The target is a pentatricopeptide repeat-containing protein from the IRL clade.

Target sequence: MSFLRYVVSVSISNSTSCSHSLQHFNDDVVDVVSLFNRMLRNKPTPPAIEFGKILGSLVKDKLYSIVVSLSHQMELTRVTPDFVTYNTLMNSLCHLGHITFSFSILEKILKRGYRPNAITLTTIIKGLCLKGHLHQALQFHDNVLAHRY

Starting minibinder sequence: MSKEQRINYFKIVLIGIEVNIEEGEMEEARENLKELKEEMEEFKREYGPHPEVDRLYEKVKSML

Predicted starting complex, target first:
């Protein structure tokens, strides 16, 4: 079993929403991951929207661990994600219980001048609640979401 | 970033540092707080102190 298929298999097994379609390693998933990694090596680098399209399709299939892994590869190769990709990454991290990394991404988009939408902020609140950070979820709602109308 | 956006940014970072601490990520919390302090000092030079943000900062600092 190739290292990439092993990593994808381990990552997928933790997603309850994908259990029916991901009990076995899927060839379409392998092809998508291979394409994504090939795009990262292209010169010139493809536009960020092309990476976002791939990550978006993976989120629709609830392949959250794969989204996080590929987004990390973007960072390592210095390919700057667009706003849609950042939202996709935050959603995936929250579903995986990695709330502190989701906060790091939120901080990045705020510094870039992006305005988080209600969906993004609600995703963070859900992530905080799922991890048991209920006081911080209330603080976030009261000090951030409520002021954003 | 507008003044209000910067205030919201500080609050978000401070909440995130509290979560770092609760998760046991103490070194990350200290580093994040140090970076935030520099950004807050820039804000204070431009707009003066913001009492609510300053209180949240001191709360988080006391946890480290």
């Amino acid at each position: 079993m190739s290292f990439l298929r092993y990593v994808v298999s381990v990552s997928i097994s933790n997603s309850t929403s994908c259990s029916h379609s991901l009990q076995h390693f899927n060839d379409d998933v392998v092809d998508v991951v291979s394409l994504f990694n090939r795009m990262l090596r292209n010169k010139p680098t493809p536009p960020a929207i092309e990476f976002g399209k791939i990550l978006g399709s993976l989120v629709k299939d609830k392949l959250y661990s794969i989204v996080v892994s590929l987004s990390h590869q973007m960072e390592l190769t210095r390919v700057t994600p667009d706003f849609v990709t950042y939202n996709t990454l935050m959603n995936s991290l929250c579903h995986l219980g990695h709330i502190t990394f989701s906060f790091s991404i939120l901080e990045k988009i705020l510094k870039r001048g992006y305005r988080p939408n209600a969906i993004t902020l609600t995703t963070i609140i859900k992530g905080l609640c799922l991890k048991g950070h209920l006081h911080q979820a209330l603080q976030f709602h009261d000090n951030v979401l409520a002021h954003r109308y | 970033m507008s003044k209000e956006q910067r205030i919201n940014y500080f609050k978000i970072v401070l909440i995130g540092i509290e979560v770092n601490i609760e998760e046991g990520e103490m070194e990350e919390a200290r580093e994040n707080l140090k970076e935030l302090k520099e950004e807050m000092e820039e804000f204070k030079r431009e707009y003066g102190p913001h009492p609510e943000v300053d209180r949240l900062y001191e709360k988080v600092k006391s946890m480290l």

All structures and outcomes described here are computed predictions, and none has been measured in the laboratory.

The first design, E18K/E22M, replaces two glutamates in the binder's first helix. Both hydrogen-bond to the target's Gln136, and Glu22 also bonds to its His133. Predicted affinity falls, and the starting sequence remains the parent. The model cannot place the variant reliably, but neither lysine nor methionine is likely to replace a carboxylate as a hydrogen-bond acceptor.

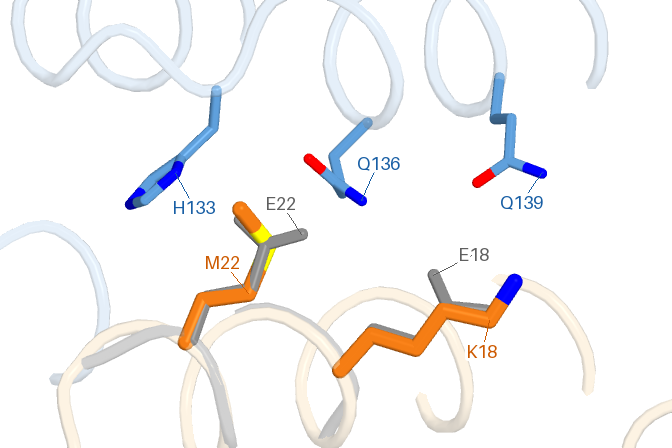
E18K/E22M near the target's His133, Gln136 and Gln139, with old side chains in gray, new ones in orange and target residues in blue. Each close-up shows one of several predicted models, with close polar atoms joined by dashes; the text goes by what most predictions agree on, which may be fewer bonds.

V19N/E22L changes the same glutamate along with the binder's Val19, which rests against the target's Thr100, His133 and Gln136. This design scores below the parent sequence and has no dependable binding geometry. Leucine cannot form the side-chain hydrogen bonds of Glu22, while asparagine puts a polar group at a packing position, so either could be responsible.

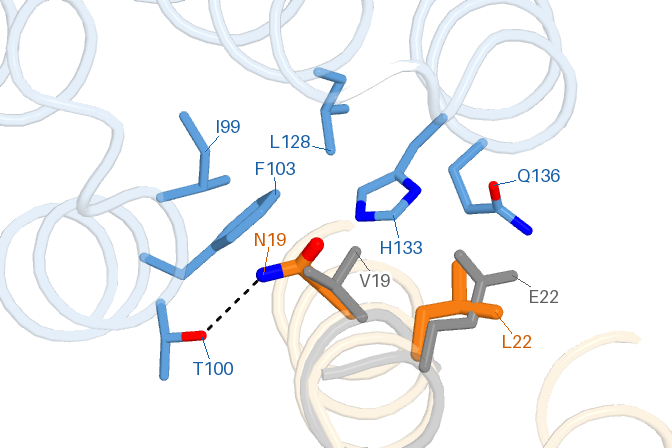
V19N/E22L with the target's Thr100, His133, Gln136 and neighboring residues.

In V13Q/E25T, the binder's Val13 starts out against the target's Glu107, and its loop residue Glu25 hydrogen-bonds to the target's Thr100. The result is a predicted loss. Although the binding mode is uncertain, threonine may be too short to reach Thr100 from the loop.

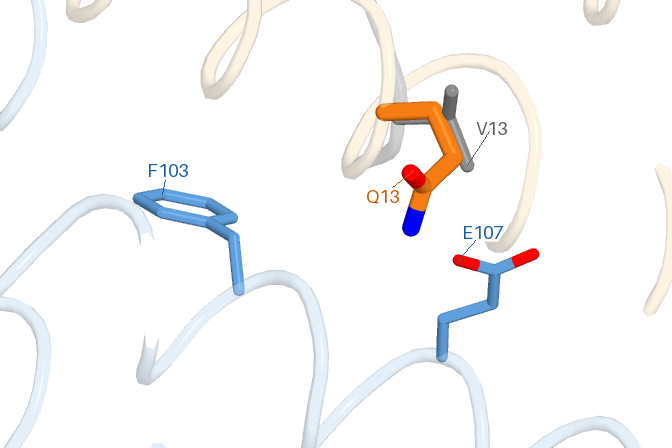
V13Q beside the target's Phe103 and Glu107.

E18Q/N20Q alters the binder's Glu18, bonded to the target's Gln136, and Asn20, which only grazes the target's Thr100. Predicted affinity rises, and this design becomes the parent sequence. Gln18 hydrogen-bonds to both Gln136 and Gln139 of the target, plausibly because an amide can donate as well as accept. The longer Gln20 packs against Thr100, as does the binder's Glu23, and the binder's Val19 reaches the target's Leu128. Either mutation could account for the gain.

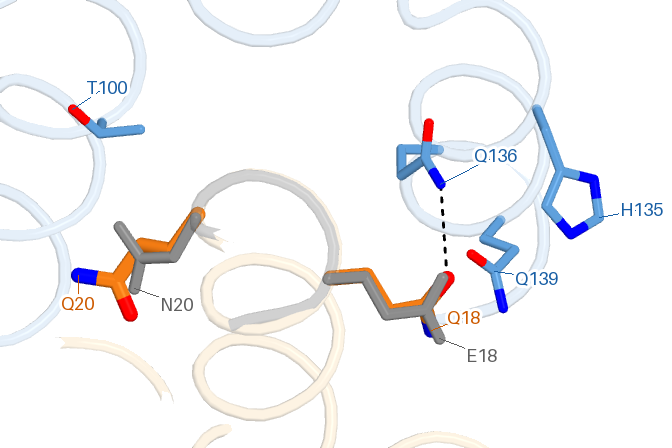
E18Q/N20Q with the target's Thr100, His135, Gln136 and Gln139.

I12L/G16F involves the binder's Ile12, which sits on the target's hydrophobic Phe103, Leu106, Leu110 and Val144, and Gly16, which lightly touches Phe103. The design scores far below the parent sequence. No trustworthy complex emerges, though leucine's different branching may fit the patch poorly, or a ring may crowd the space that glycine leaves open.

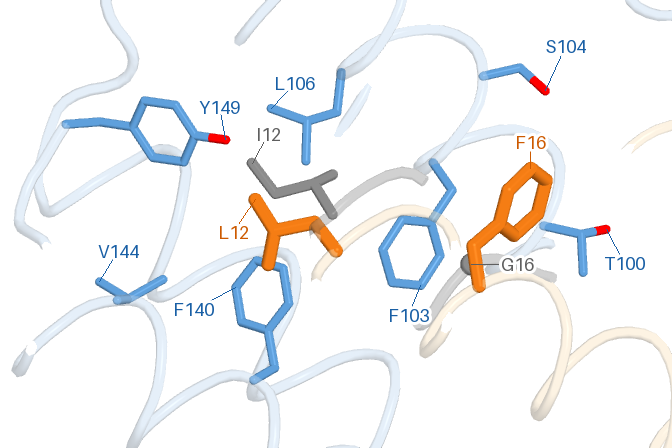
I12L/G16F among target residues including Phe103, Leu106, Phe140 and Val144.

K11Y/V13K changes the binder's Lys11, which lies against the target's Asn143, and Val13, against its Glu107. The predicted gain is large, and both mutations pass into the parent sequence. The new residues keep the same partners. Elsewhere, the binder's Glu35 forms a salt bridge with the target's Lys111, and its Gln18 packs against Gln136, while hydrogen bonds from binder Gln18 to target Gln139 and from binder Lys59 to target His135 disappear. Tyrosine may offer Asn143 a broader, more rigid surface, but the contacts do not clearly explain so large a change.

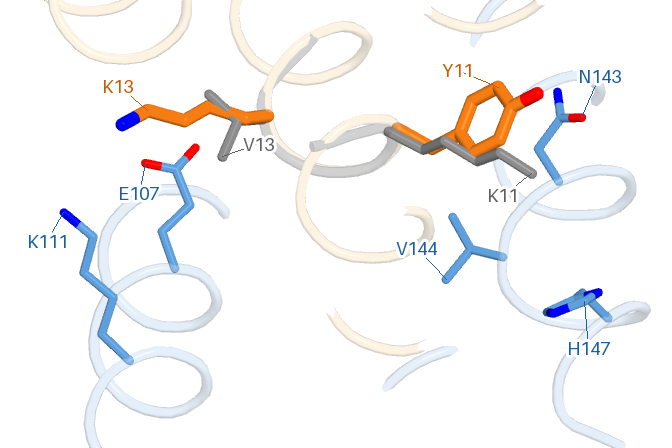
K11Y/V13K with the target's Glu107, Asn143 and surrounding residues.

Y11M/I12G replaces the new tyrosine at the target's Asn143 and the neighboring isoleucine on the hydrophobic patch. Predicted affinity falls sharply. Met11 still packs against Asn143, but Gly12 only brushes the target's Phe103, Phe140 and Val144, and the binder's Ile15 loses contact with Phe103. Removing the isoleucine side chain probably leaves a gap, and glycine may also weaken the helix.

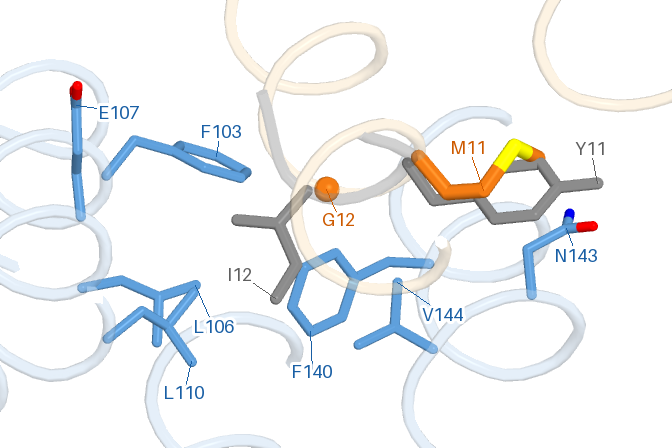
Y11M/I12G with target residues including Phe103, Leu106, Leu110 and Asn143.

Q5N/I12Y pairs another substitution of the binder's Ile12 with one at Gln5, which has only marginal contact with the target's Arg115. It scores below the parent sequence. Asn5 has no persistent partner, and Tyr12 packs against the target's Leu106 and Phe140 but no longer against Phe103, Leu110 or Val144. Together with the leucine and glycine designs, this suggests that the patch selects for shape as well as hydrophobicity.

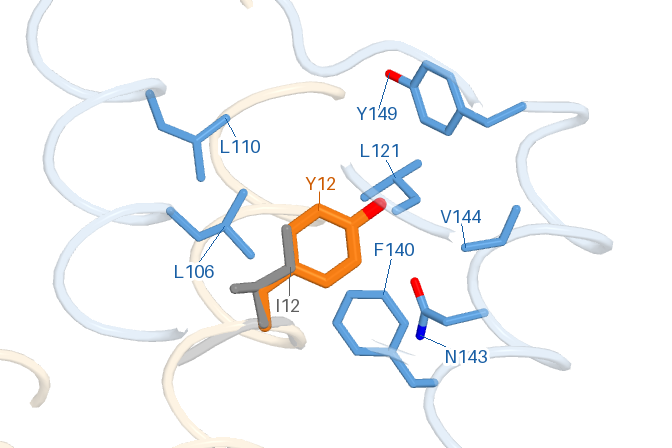
I12Y with the target's Leu106, Leu110, Phe140, Val144 and nearby residues.

I15L/E23N changes two well-connected binder residues. Ile15 contacts the target's Phe103, Gln136, Gln139 and Phe140, while Glu23 packs against its Thr100 and His133, hydrogen-bonds to His133 and forms a salt bridge with Lys131. A large predicted loss follows, with no reliable placement of the binder. Asparagine lacks the charge for the salt bridge, and leucine may also disturb the fit.

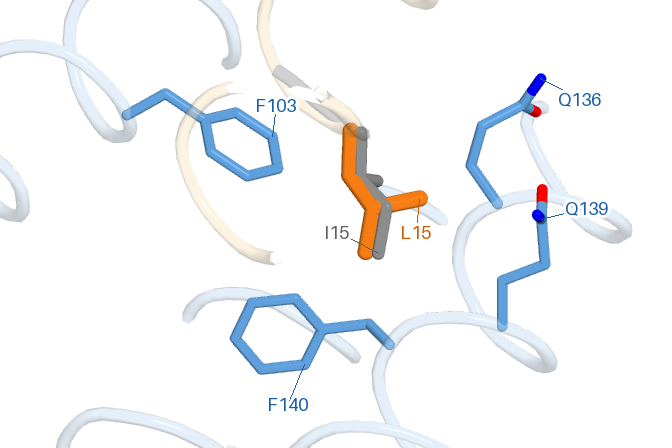
I15L with the target's Phe103, Gln136, Gln139 and Phe140.

In Y9M/Q18V, the mutated binder residues are Tyr9, lying on the target's Leu110 and Lys111, and Gln18, against its Gln136. Predicted affinity falls steeply. The complex is too uncertain to interpret, although methionine lacks tyrosine's flat surface and valine is short and nonpolar for a position facing glutamine.

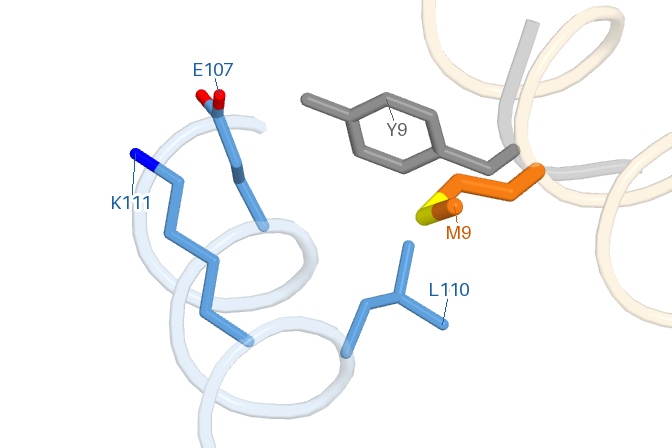
Y9M beside the target's Glu107, Leu110 and Lys111.

G16Y/E23Y places tyrosines at the binder's Gly16, close to the target's Phe103, and at Glu23, the partner of its Thr100, Lys131 and His133. The design scores far below the parent sequence. Tyr16 packs against the target's Thr100, Phe103 and Ser104, and Tyr23 keeps the Thr100 and His133 contacts but loses the salt bridge. The binder's Val19 and Gln20 also lose their packing against the target's Leu128 and Thr100, respectively. The added bulk may therefore displace useful contacts even as it creates others.

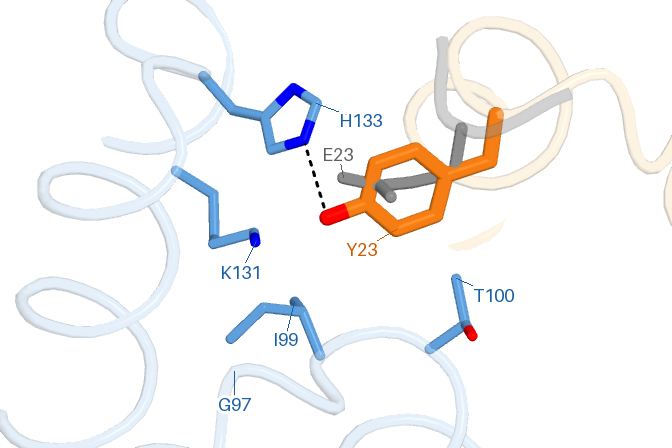
E23Y with target residues including Thr100, Lys131 and His133.

N8D/K13V alters the binder's Asn8, which skims the target's Asn143, Val144, His147 and Arg148, and returns position 13, against the target's Glu107, to valine. There is a predicted gain, and this design becomes the parent sequence. Asp8 forms a salt bridge with Arg148, and Val13 maintains the packing against Glu107, although the binder's Gln18 loosens from the target's Gln136. The new charge pair is the likeliest explanation, but its effect cannot be separated from the reversion.

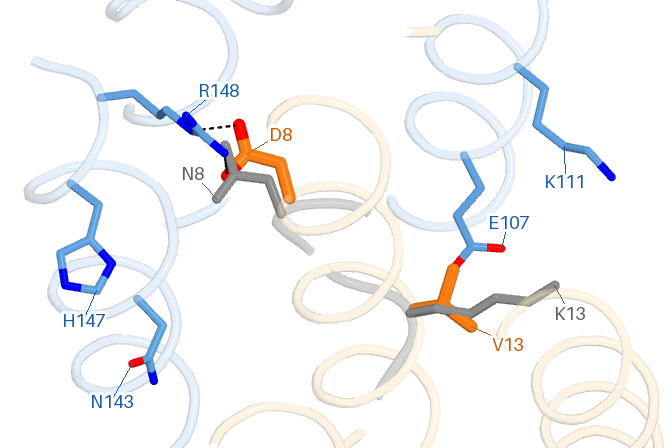
N8D/K13V with target residues including Glu107, His147 and Arg148.

I15S/Q18E changes the binder's Ile15, between the target's Phe103, Phe140 and two glutamines, and Gln18, now in only light contact with those glutamines, Gln136 and Gln139. Predicted affinity falls substantially. Ser15 retains only Phe103, while Glu18 is as peripheral as the residue it replaces. The binder's Val19 trades the target's His133 for Phe103, and its Ile12 loses Phe103. A small polar residue at position 15 probably leaves the hydrophobic surface poorly covered.

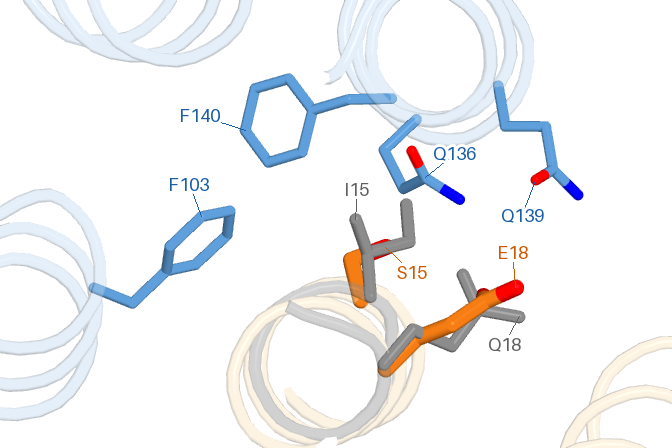
I15S/Q18E with the target's Phe103, Gln136, Gln139 and Phe140.

V13E/E23N replaces the binder's valine beside the target's Glu107 and its glutamate at Thr100, Lys131 and His133. The outcome is a large predicted loss. Glu13 still packs against Glu107 but brings two negative charges together, and Asn23 keeps only the hydrogen bond to His133. Repulsion and the missing salt bridge may both contribute.

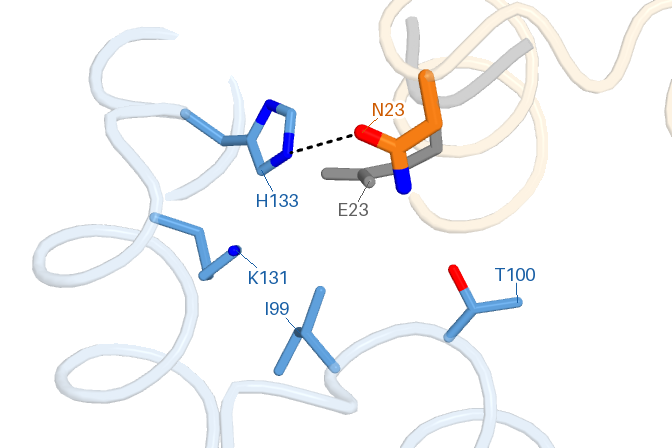
E23N with the target's Ile99, Thr100, Lys131 and His133.

E4D/Y9F shortens the binder's Glu4, which has no lasting contact with the target, and removes the hydroxyl from Tyr9, which packs against the target's Glu107, Leu110 and Lys111. It scores far below the parent sequence. Phe9 keeps the same partners and Asp4 gains none, yet the binder shifts on the target. The contacts at the mutated positions leave this result unexplained.

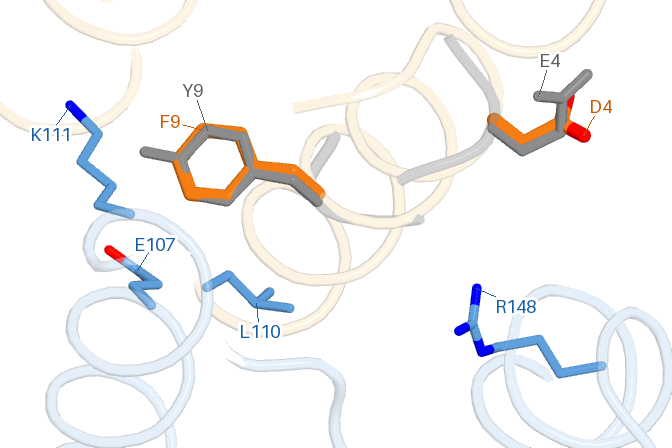
E4D/Y9F with the target's Glu107, Leu110, Lys111 and Arg148.

E23A/E25Y replaces the binder's Glu23, with its links to the target's Thr100, Lys131 and His133, and Glu25, which packs against and hydrogen-bonds to Thr100. Predicted affinity falls markedly. Ala23 makes no consistent contact, Tyr25 only grazes the target's Met1 and Thr100, and the binder's Gln20 loses its hold on Thr100. The polar network that appears to secure this end of the helix is largely dismantled.

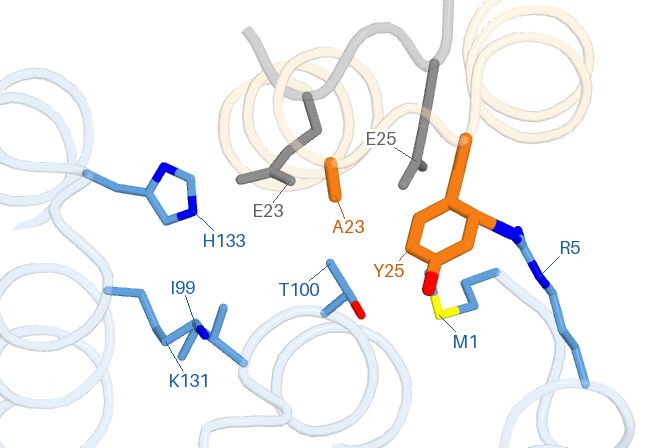
E23A/E25Y with target residues including Met1, Thr100, Lys131 and His133.

V13G/P51E changes the binder's Val13, against the target's Glu107, and Pro51, a third-helix residue with no regular target contact. The predicted loss is large, and the model finds no convincing arrangement of the complex. Glycine removes the packing side chain and may destabilize the first helix, although an effect of P51E on the fold cannot be excluded.

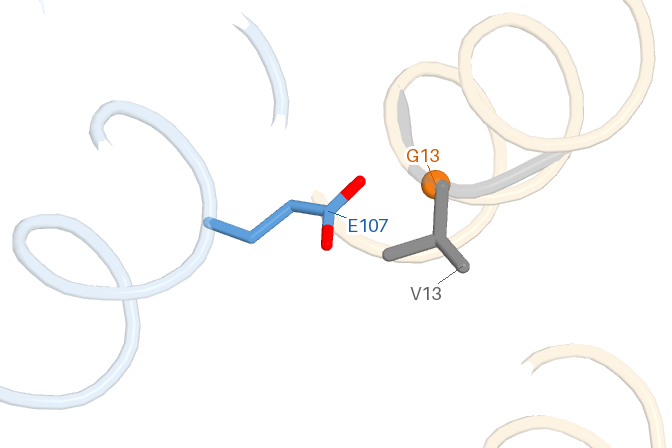
V13G overlaid on the parent's pose, beside the target's Glu107.

The best design overall is the one produced by N8D/K13V. It differs from the start by N8D/K11Y/E18Q/N20Q, has a confidently modelled interface, and shows a large gain in predicted affinity over the starting sequence.

Final sequence: MSKEQRIDYFYIVLIGIQVQIEEGEMEEARENLKELKEEMEEFKREYGPHPEVDRLYEKVKSML

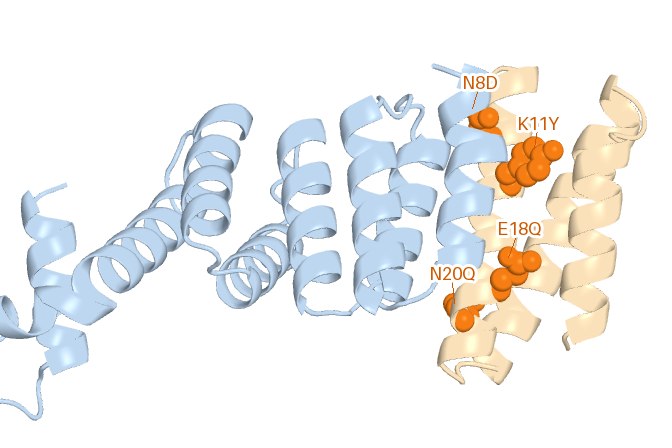
The final complex, with the target in pale blue, the binder in pale orange and side chains that differ from the start as orange spheres.

The predictions favor a binder whose first helix covers the target's Phe103, Leu106, Leu110, Phe140 and Val144 with isoleucines at positions 12 and 15. Around this core, the favored binder keeps glycine at 16, valine at 19, and tyrosines at 9 and 11, the former against the target's Leu110 and Lys111 and the latter against its Asn143. Position 13 accommodates valine or lysine beside the target's Glu107, and glutamines at 18 and 20 suit the polar margin. Acidic residues hold the edges: binder Asp8, Glu23 and Glu39 pair with target Arg148, Lys131 and Lys111, respectively, while binder Glu22 hydrogen-bonds to target His133 and Gln136, and Glu25 to Thr100.

Because every design carries two mutations, these preferences are inferences rather than isolated effects. Within that limit, the predictions argue against shrinking or reshaping either isoleucine, replacing the binder's Tyr9, adding a ring at position 16, placing an acid or glycine at 13, or giving up the glutamates at 22, 23 and 25.